# Fitting a minibinder to an AsnC family regulator

The surface this binder covers is mostly helical, with loops along one edge and a mix of acidic, basic and small side chains. It belongs to an AsnC family transcriptional regulator from Pseudomonadota, and a 66-residue minibinder meets it with two helices and the loop between them.

Target sequence: MHLTRYTDYSLRTLIYLGTRPEKLATIGEIATYHDISRNHLMKVVHQLGANGYIDTLRGKGGGIRLARPPKQIVVGDVVRSMEENMDIVACFQPDFNACVLAPACRLKTAMSEALQSFLATLDLYTLADLIGEQQKDMK

Starting binder: SRRERILRRIQLLERLLADVTAREGRIRKFGKPNDATQKQLRQAIADMRMLTSRLAEAKRAYAAEQ

Structure prediction before any mutation:
Amino acid sequence: MHLTRYTDYSLRTLIYLGTRPEKLATIGEIATYHDISRNHLMKVVHQLGANGYIDTLRGKGGGIRLARPPKQIVVGDVVRSMEENMDIVACFQPDFNACVLAPACRLKTAMSEALQSFLATLDLYTLADLIGEQQKDMK
Amino acid sequence: SRRERILRRIQLLERLLADVTAREGRIRKFGKPNDATQKQLRQAIADMRMLTSRLAEAKRAYAAEQ
């Protein structure tokens, strides 16, 4: 299983914004910093906005920023929001009759539980955890 | 043993059910009032129902293995 490039870019964008909370960032500066095409990053920013992770401020002097504190951004939730078709096998698709083959249904169950376990592990981490040292008072 | 494997699956299903329950709470608390949020919420509720059913079946299988 390979997570999409958009999931990787989404996490990198959130980390960039989380380490720089005081200024609006432009798509251009994030694209340059991570060496990401502007077209891919525009899609990422749109989806992050739609899912409530960032605010976009249009116009002169505008940019993007986190819409929530880093401690309220759960990594597994970001991955789910960016992976629109996280079906491991074709029978997960909404218009597929997944139960016509009983062994295939058991395989689907096992793969579903594996995927949920992968995401549940990522749910143990927030963006604050990923950028931690900058957000916490030093010991 | 088969009984031990069933027990490990029960423990996994309990962890997954707790996780999806927490996730539902986050969607309700933080989600924007849009189609993406409603889709995420419906999926979480469907997962909770499915995991609850699988957990009940696994517990019956565990009891029957003796």

All structures and binding effects here are computed, not measured. Substitutions are always in the binder, and each design is built on and compared with the best so far, called the reference.

## 1. What does F30W do?

F30W is predicted to boost binding. At the end of the first helix, Phe30 packs against only Gln72 of the target. Tryptophan also reaches Arg68 and Pro69 and adds a hydrogen bond to Gln72, so this edge seems to suit a broad ring with a polar group. This design becomes the reference.

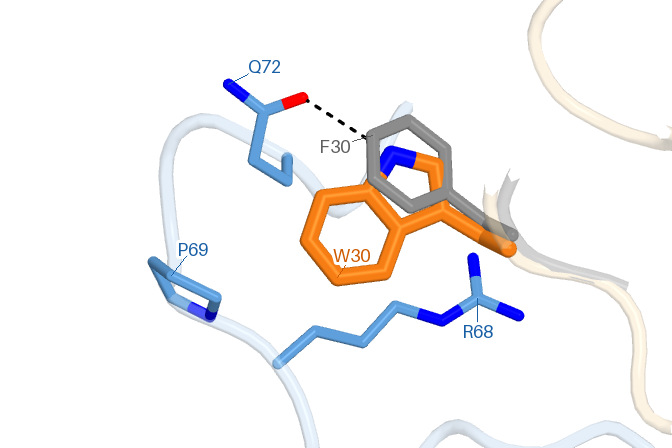
F30W beside the target's Arg68, Pro69 and Gln72, with the old side chain gray, the new one orange and target residues blue. The close-ups each come from a single predicted structure, whose polar contacts are dashed; only those that persist from model to model count as bonds in the text.

## 2. How does R9E + D19T + L51M fare?

It ranks far lower. In the first helix, Arg9's salt bridge to the target's Glu113 gives way to two acids side by side, and Thr19 lacks the aspartate's bridge to the target's Arg80. Met51, in the second helix, gains packing on the target's Gln116. Charge repulsion is a plausible culprit, though no substitution is isolated.

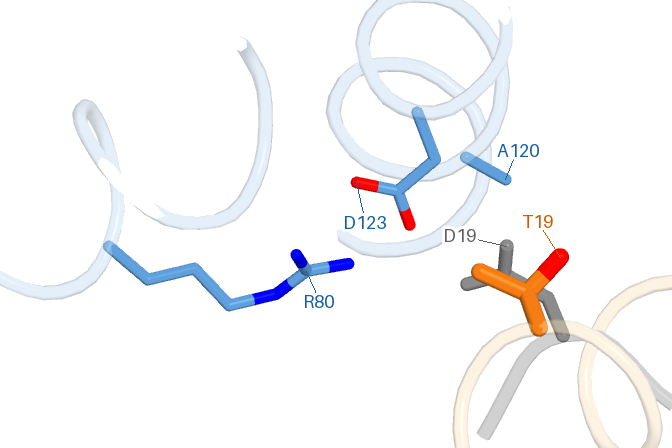
D19T with the target's Arg80, Ala120 and Asp123.

## 3. What about R9K + L16S + R54H?

Predicted affinity is much lower, and the binder has no reliable placement. In the reference, Arg9 and the second helix's Arg54 both pair with the target's Glu113, while Leu16 rests on its Gln116. Serine offers much less packing surface, but the three effects cannot be separated.

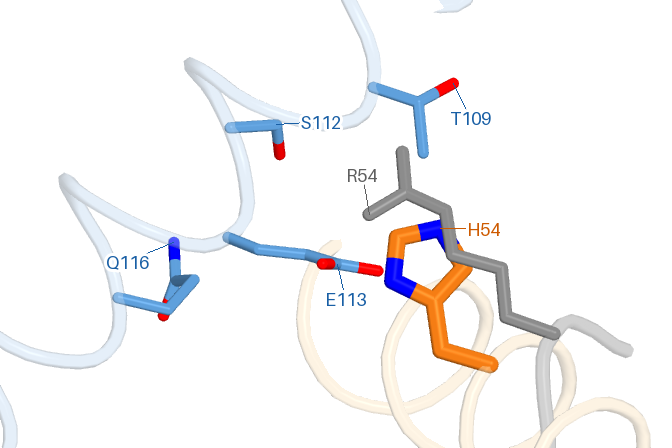
R54H near the target's Thr109, Ser112, Glu113 and Gln116.

## 4. Does L12W + R23E help or hurt?

The pair is expected to hurt badly, leaving the binding mode uncertain. Leu12 only grazes the target's Ser117, and Arg23 lies against its Arg80. Glutamate might seem a better partner for Arg80, but the target's acidic Asp77 is also nearby. The bulky tryptophan could contribute too.

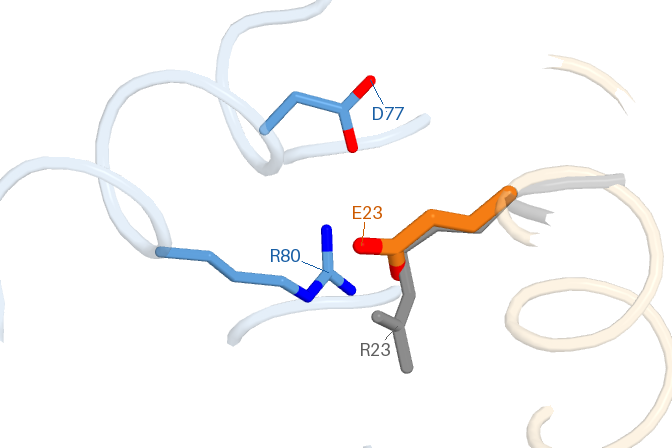
R23E overlaid on the reference pose, by the target's Asp77 and Arg80.

## 5. Where does R23K + R26E + A36Y rank?

It ranks far below the reference, with no dependable model of the complex. Lys23 keeps its charge, and Tyr36 replaces an alanine that hardly meets the target. The clearest suspect is R26E: Arg26 bridges the target's Asp77 and Asp123, which would both repel a glutamate.

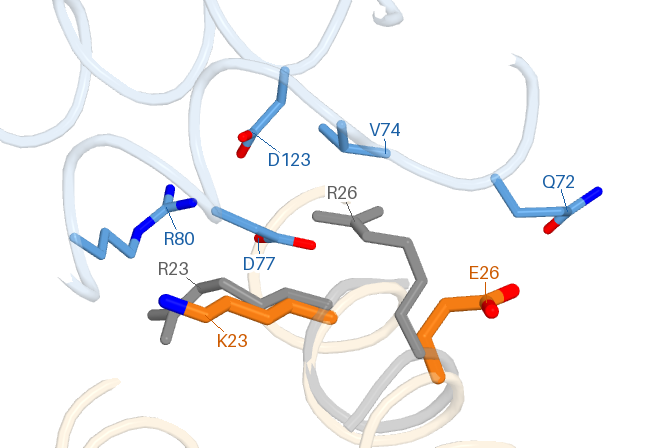
R26E and R23K overlaid on the reference pose, near the target's Val74, Asp77, Arg80 and Asp123.

## 6. What happens with D19E?

D19E is predicted to diminish binding sharply. Asp19 forms a salt bridge with the target's Arg80 while sitting close to its Asp123. Glutamate, one carbon longer, still packs on the target's Ala120 but loses the bridge and stays near Asp123. It appears to keep the cost of a negative charge without the compensation.

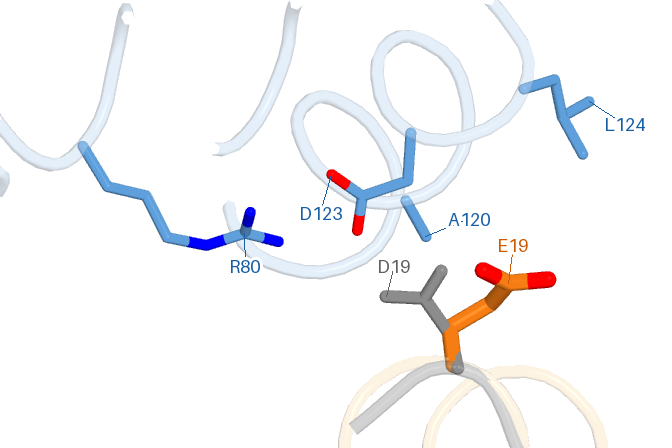
D19E among the target's Arg80, Ala120, Asp123 and Leu124.

## 7. How does L12H + K32Y + R54I compare?

This combination scores above the reference and replaces it. In the loop, Tyr32 keeps lysine's contacts with the target's Gly49 backbone and Gly52, and adds packing on Asn51. Ile54 gives up the salt bridge but still lies against the target's Thr109 and Glu113, while His12 remains peripheral.

Elsewhere, the binder's Arg23 gains a salt bridge to the target's Asp77, and Gln40 loses its hydrogen bond to the target's Asn51. No single substitution can take the credit.

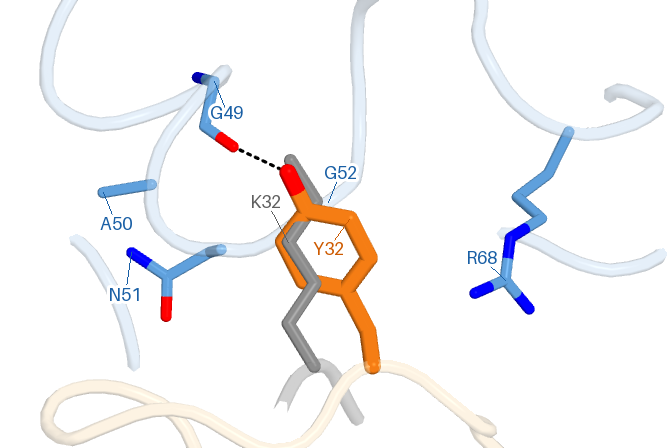
K32Y against the target's Gly49, Ala50, Asn51, Gly52 and Arg68.

## 8. What comes of L13Y + Y32N + L51A?

Predicted affinity is far lower, and no convincing complex emerges. Asn32 and Ala51 shrink side chains that pack on the target's Asn51 and Gly52, and on its Gln116, respectively. Tyr13 adds bulk where leucine meets the target's Glu113. Lost packing, crowding or both could be responsible.

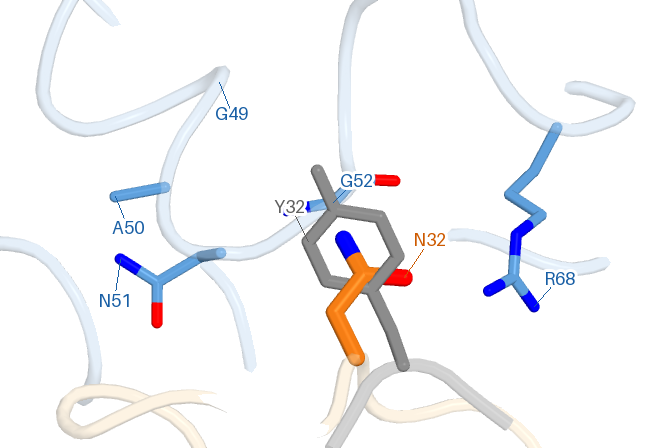
Y32N overlaid on the reference pose, beside the target's Gly49, Asn51 and Gly52.

## 9. What does I54H change?

I54H ranks about level with the reference, which stays in place. Histidine keeps isoleucine's packing on the target's Thr109 and Glu113 and adds a hydrogen bond to Glu113. The bond brings no clear gain, perhaps because exposed polar groups already bond well with water.

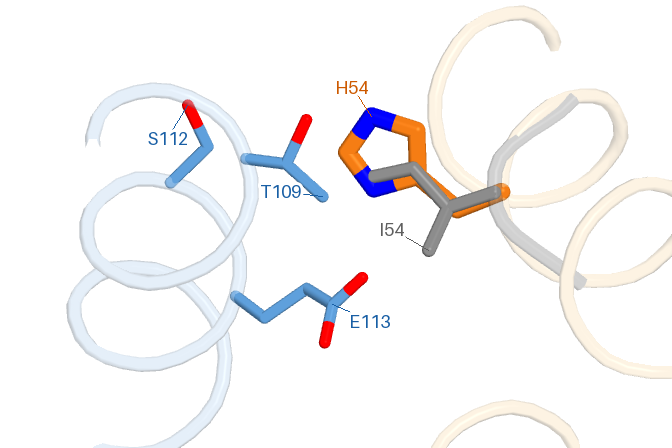
I54H with the target's Thr109, Ser112 and Glu113.

## 10. How does L13F + R26L + D47N score?

It scores far below the reference, and its position on the target is unresolved. Leu26 cannot form arginine's salt bridges to the target's Asp77 and Asp123, a likely cost. Phe13 also enlarges the contact residue at the target's Glu113, and Asn47 neutralizes a second-helix aspartate that hydrogen-bonds to the target's Gln116.

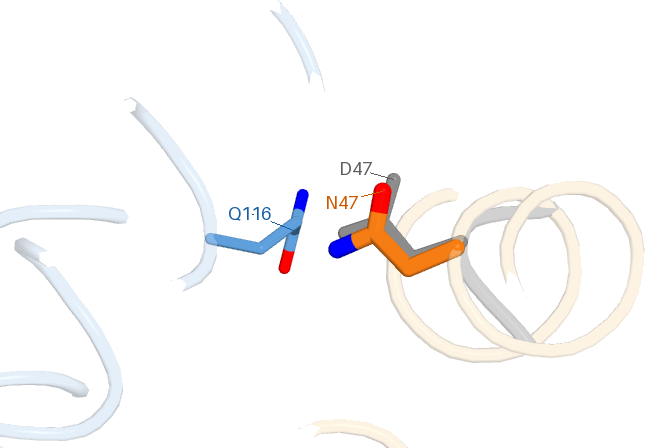
D47N overlaid on the reference pose, next to the target's Gln116.

## 11. What is the effect of R23Q + Q40F?

Together they are expected to hurt severely, and the modelled docking is unreliable. Gln23 lacks the charge that pairs with the target's Asp77. In the second helix, Phe40 puts a rigid ring where a flexible glutamine touches the target's Ser81. This design cannot tell the two apart.

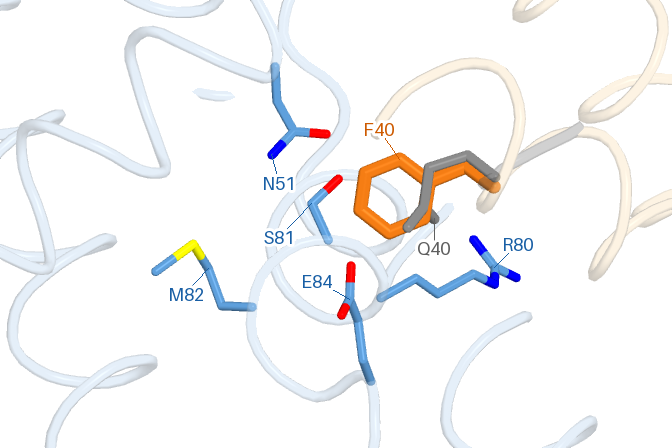
Q40F overlaid on the reference pose, near the target's Asn51, Arg80, Ser81 and Glu84.

## 12. And Q40I + D47F?

This pair ranks much lower, without a trustworthy pose. Both substitutions put hydrophobic groups against polar target residues, Ser81 and Gln116, and phenylalanine cannot make Asp47's hydrogen bond. The second helix may need polar side chains here.

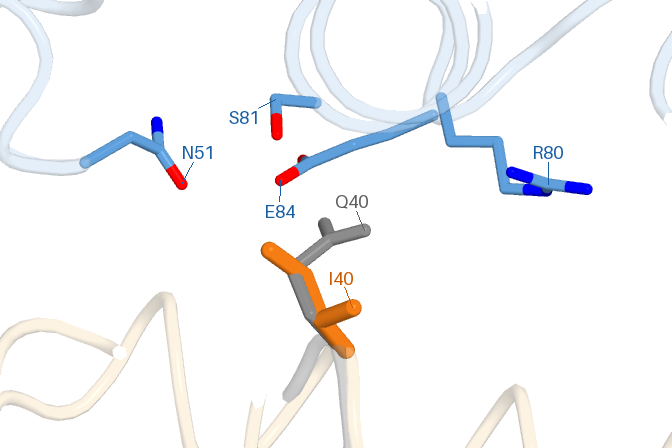
Q40I overlaid on the reference pose, near the target's Asn51, Arg80, Ser81 and Glu84.

## 13. What does R23Q do alone?

R23Q is predicted to diminish binding greatly, again leaving no clear placement. Arg23's salt bridge to the target's Asp77 and its packing on Arg80 apparently outweigh the repulsion between the two arginines. This substitution could account for design 11 by itself, so the effect of Phe40 remains unknown.

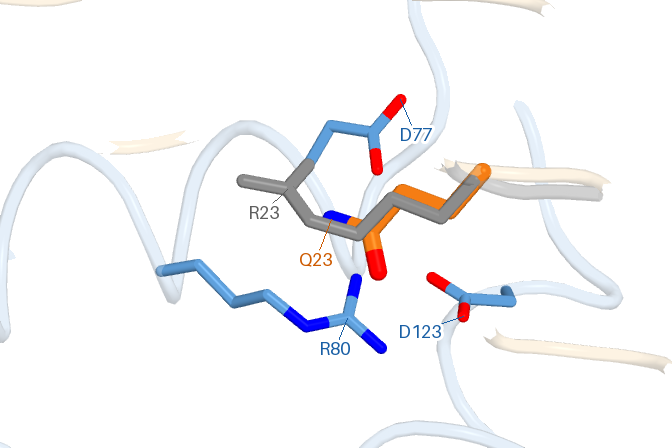
R23Q overlaid on the reference pose, with the target's Asp77, Arg80 and Asp123.

## 14. How does Y32K compare?

Predicted affinity is essentially unchanged, and the reference keeps its tyrosine. Lysine still packs on the target's Gly52 but loses the contacts with Gly49 and Asn51, while the binder's Trp30 trades several contacts for packing on the target's Gln72. Tyrosine therefore seems unlikely to explain the gain in design 7 alone.

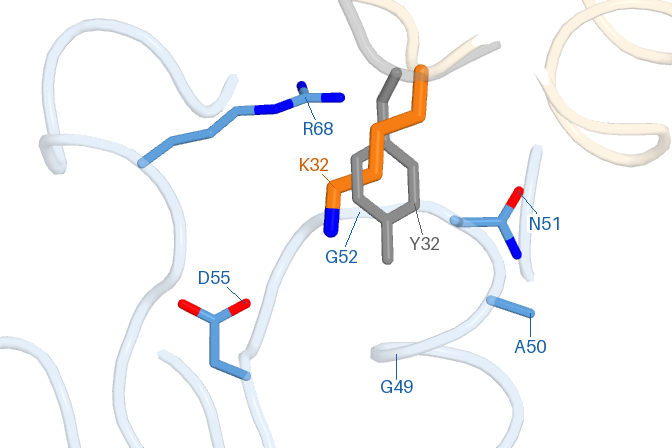
Y32K beside the target's Gly49, Asn51, Gly52 and Asp55.

## 15. What about D19S + I54H?

The pair ranks higher and becomes the reference. Ser19 loses the salt bridge to the target's Arg80 but keeps packing on Ala120 and turns the repulsion with Asp123 into a hydrogen bond. His54 again bonds to the target's Glu113.

Since I54H alone makes little difference, the gain probably comes from serine, although the two could cooperate. This also suggests that Glu19's trouble is its unbalanced charge, more than the missing bridge.

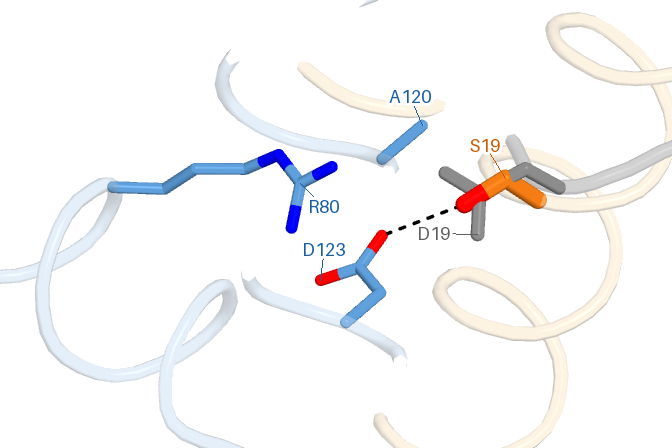
D19S with the target's Arg80, Ala120 and Asp123.

## 16. Where does M50F land?

M50F scores below the reference. In the second helix, Met50 packs on the target's Ser112 and Gln116. Phenylalanine keeps Ser112 but swaps Gln116 for Thr109 and Glu113. The binder's Leu51 also loses Gln116, and His54 loses its hydrogen bond, suggesting that the ring disturbs neighbors that flexible methionine accommodates.

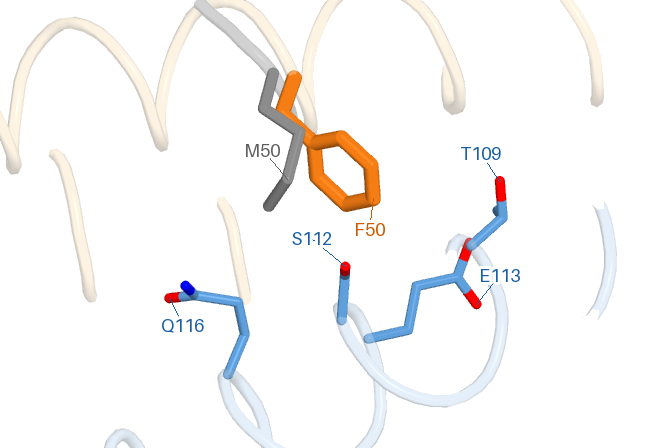
M50F against the target's Thr109, Ser112, Glu113 and Gln116.

## 17. What does L16H + R23A + Q40T do?

It is expected to hurt greatly, and no credible pose is found. His16 puts a polar ring where leucine packs on the target's Glu113, Gln116 and Ser117, and Thr40 shortens the side chain facing its Ser81. Given the result for R23Q, losing Arg23 may be explanation enough.

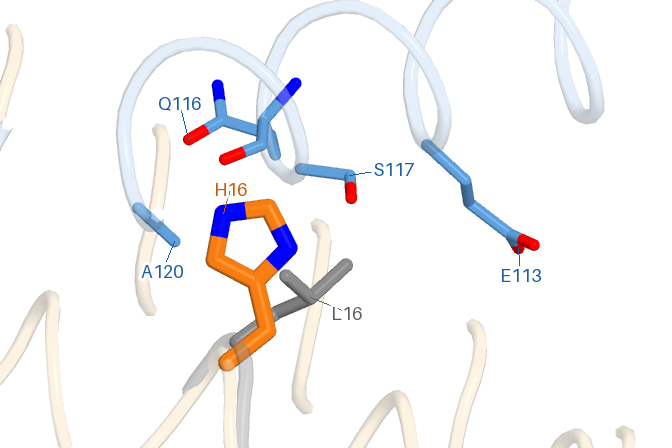
L16H overlaid on the reference pose, near the target's Glu113, Gln116, Ser117 and Ala120.

## What this target wants

Design 15 is the best overall and ranks far above the start, with a confidently modelled interface. It carries L12H + D19S + F30W + K32Y + R54H.

Final binder: SRRERILRRIQHLERLLASVTAREGRIRKWGYPNDATQKQLRQAIADMRMLTSHLAEAKRAYAAEQ

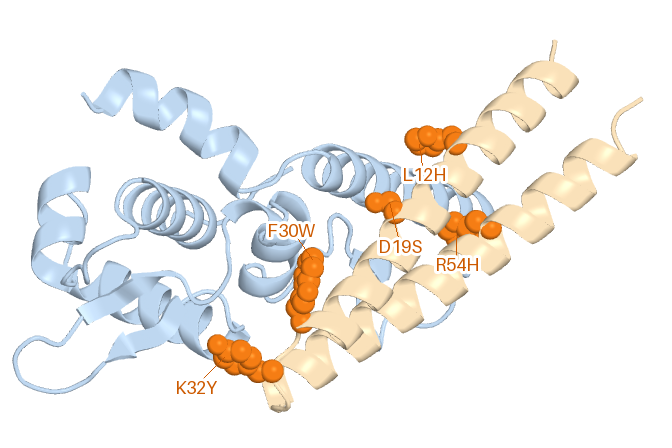
The final complex, with the target pale blue, the binder pale orange and the side chains that differ from the start as orange spheres.

The predictions favor arginines at binder positions 23 and 26, facing the target's Asp77 and, for Arg26, Asp123. The evidence is direct for Arg23, while Arg26 is only ever changed alongside other residues. Position 19 appears to prefer a small, neutral hydrogen-bond donor, and position 30 favors tryptophan over phenylalanine.

Along the target helix running from Thr109 to Ser117, methionine is favored over phenylalanine at binder position 50. Arg9, Leu13, Leu16, Leu51 and polar Asp47 also line this stretch and look worth keeping, as does Gln40 near the target's Ser81, though none is tested alone. There is more freedom at position 32, which accepts tyrosine or lysine, and at 54, which accepts isoleucine or histidine.

Above all, the predictions argue against stripping positive charge from the middle of the first helix, or placing an unpartnered acid beside the target's own acids.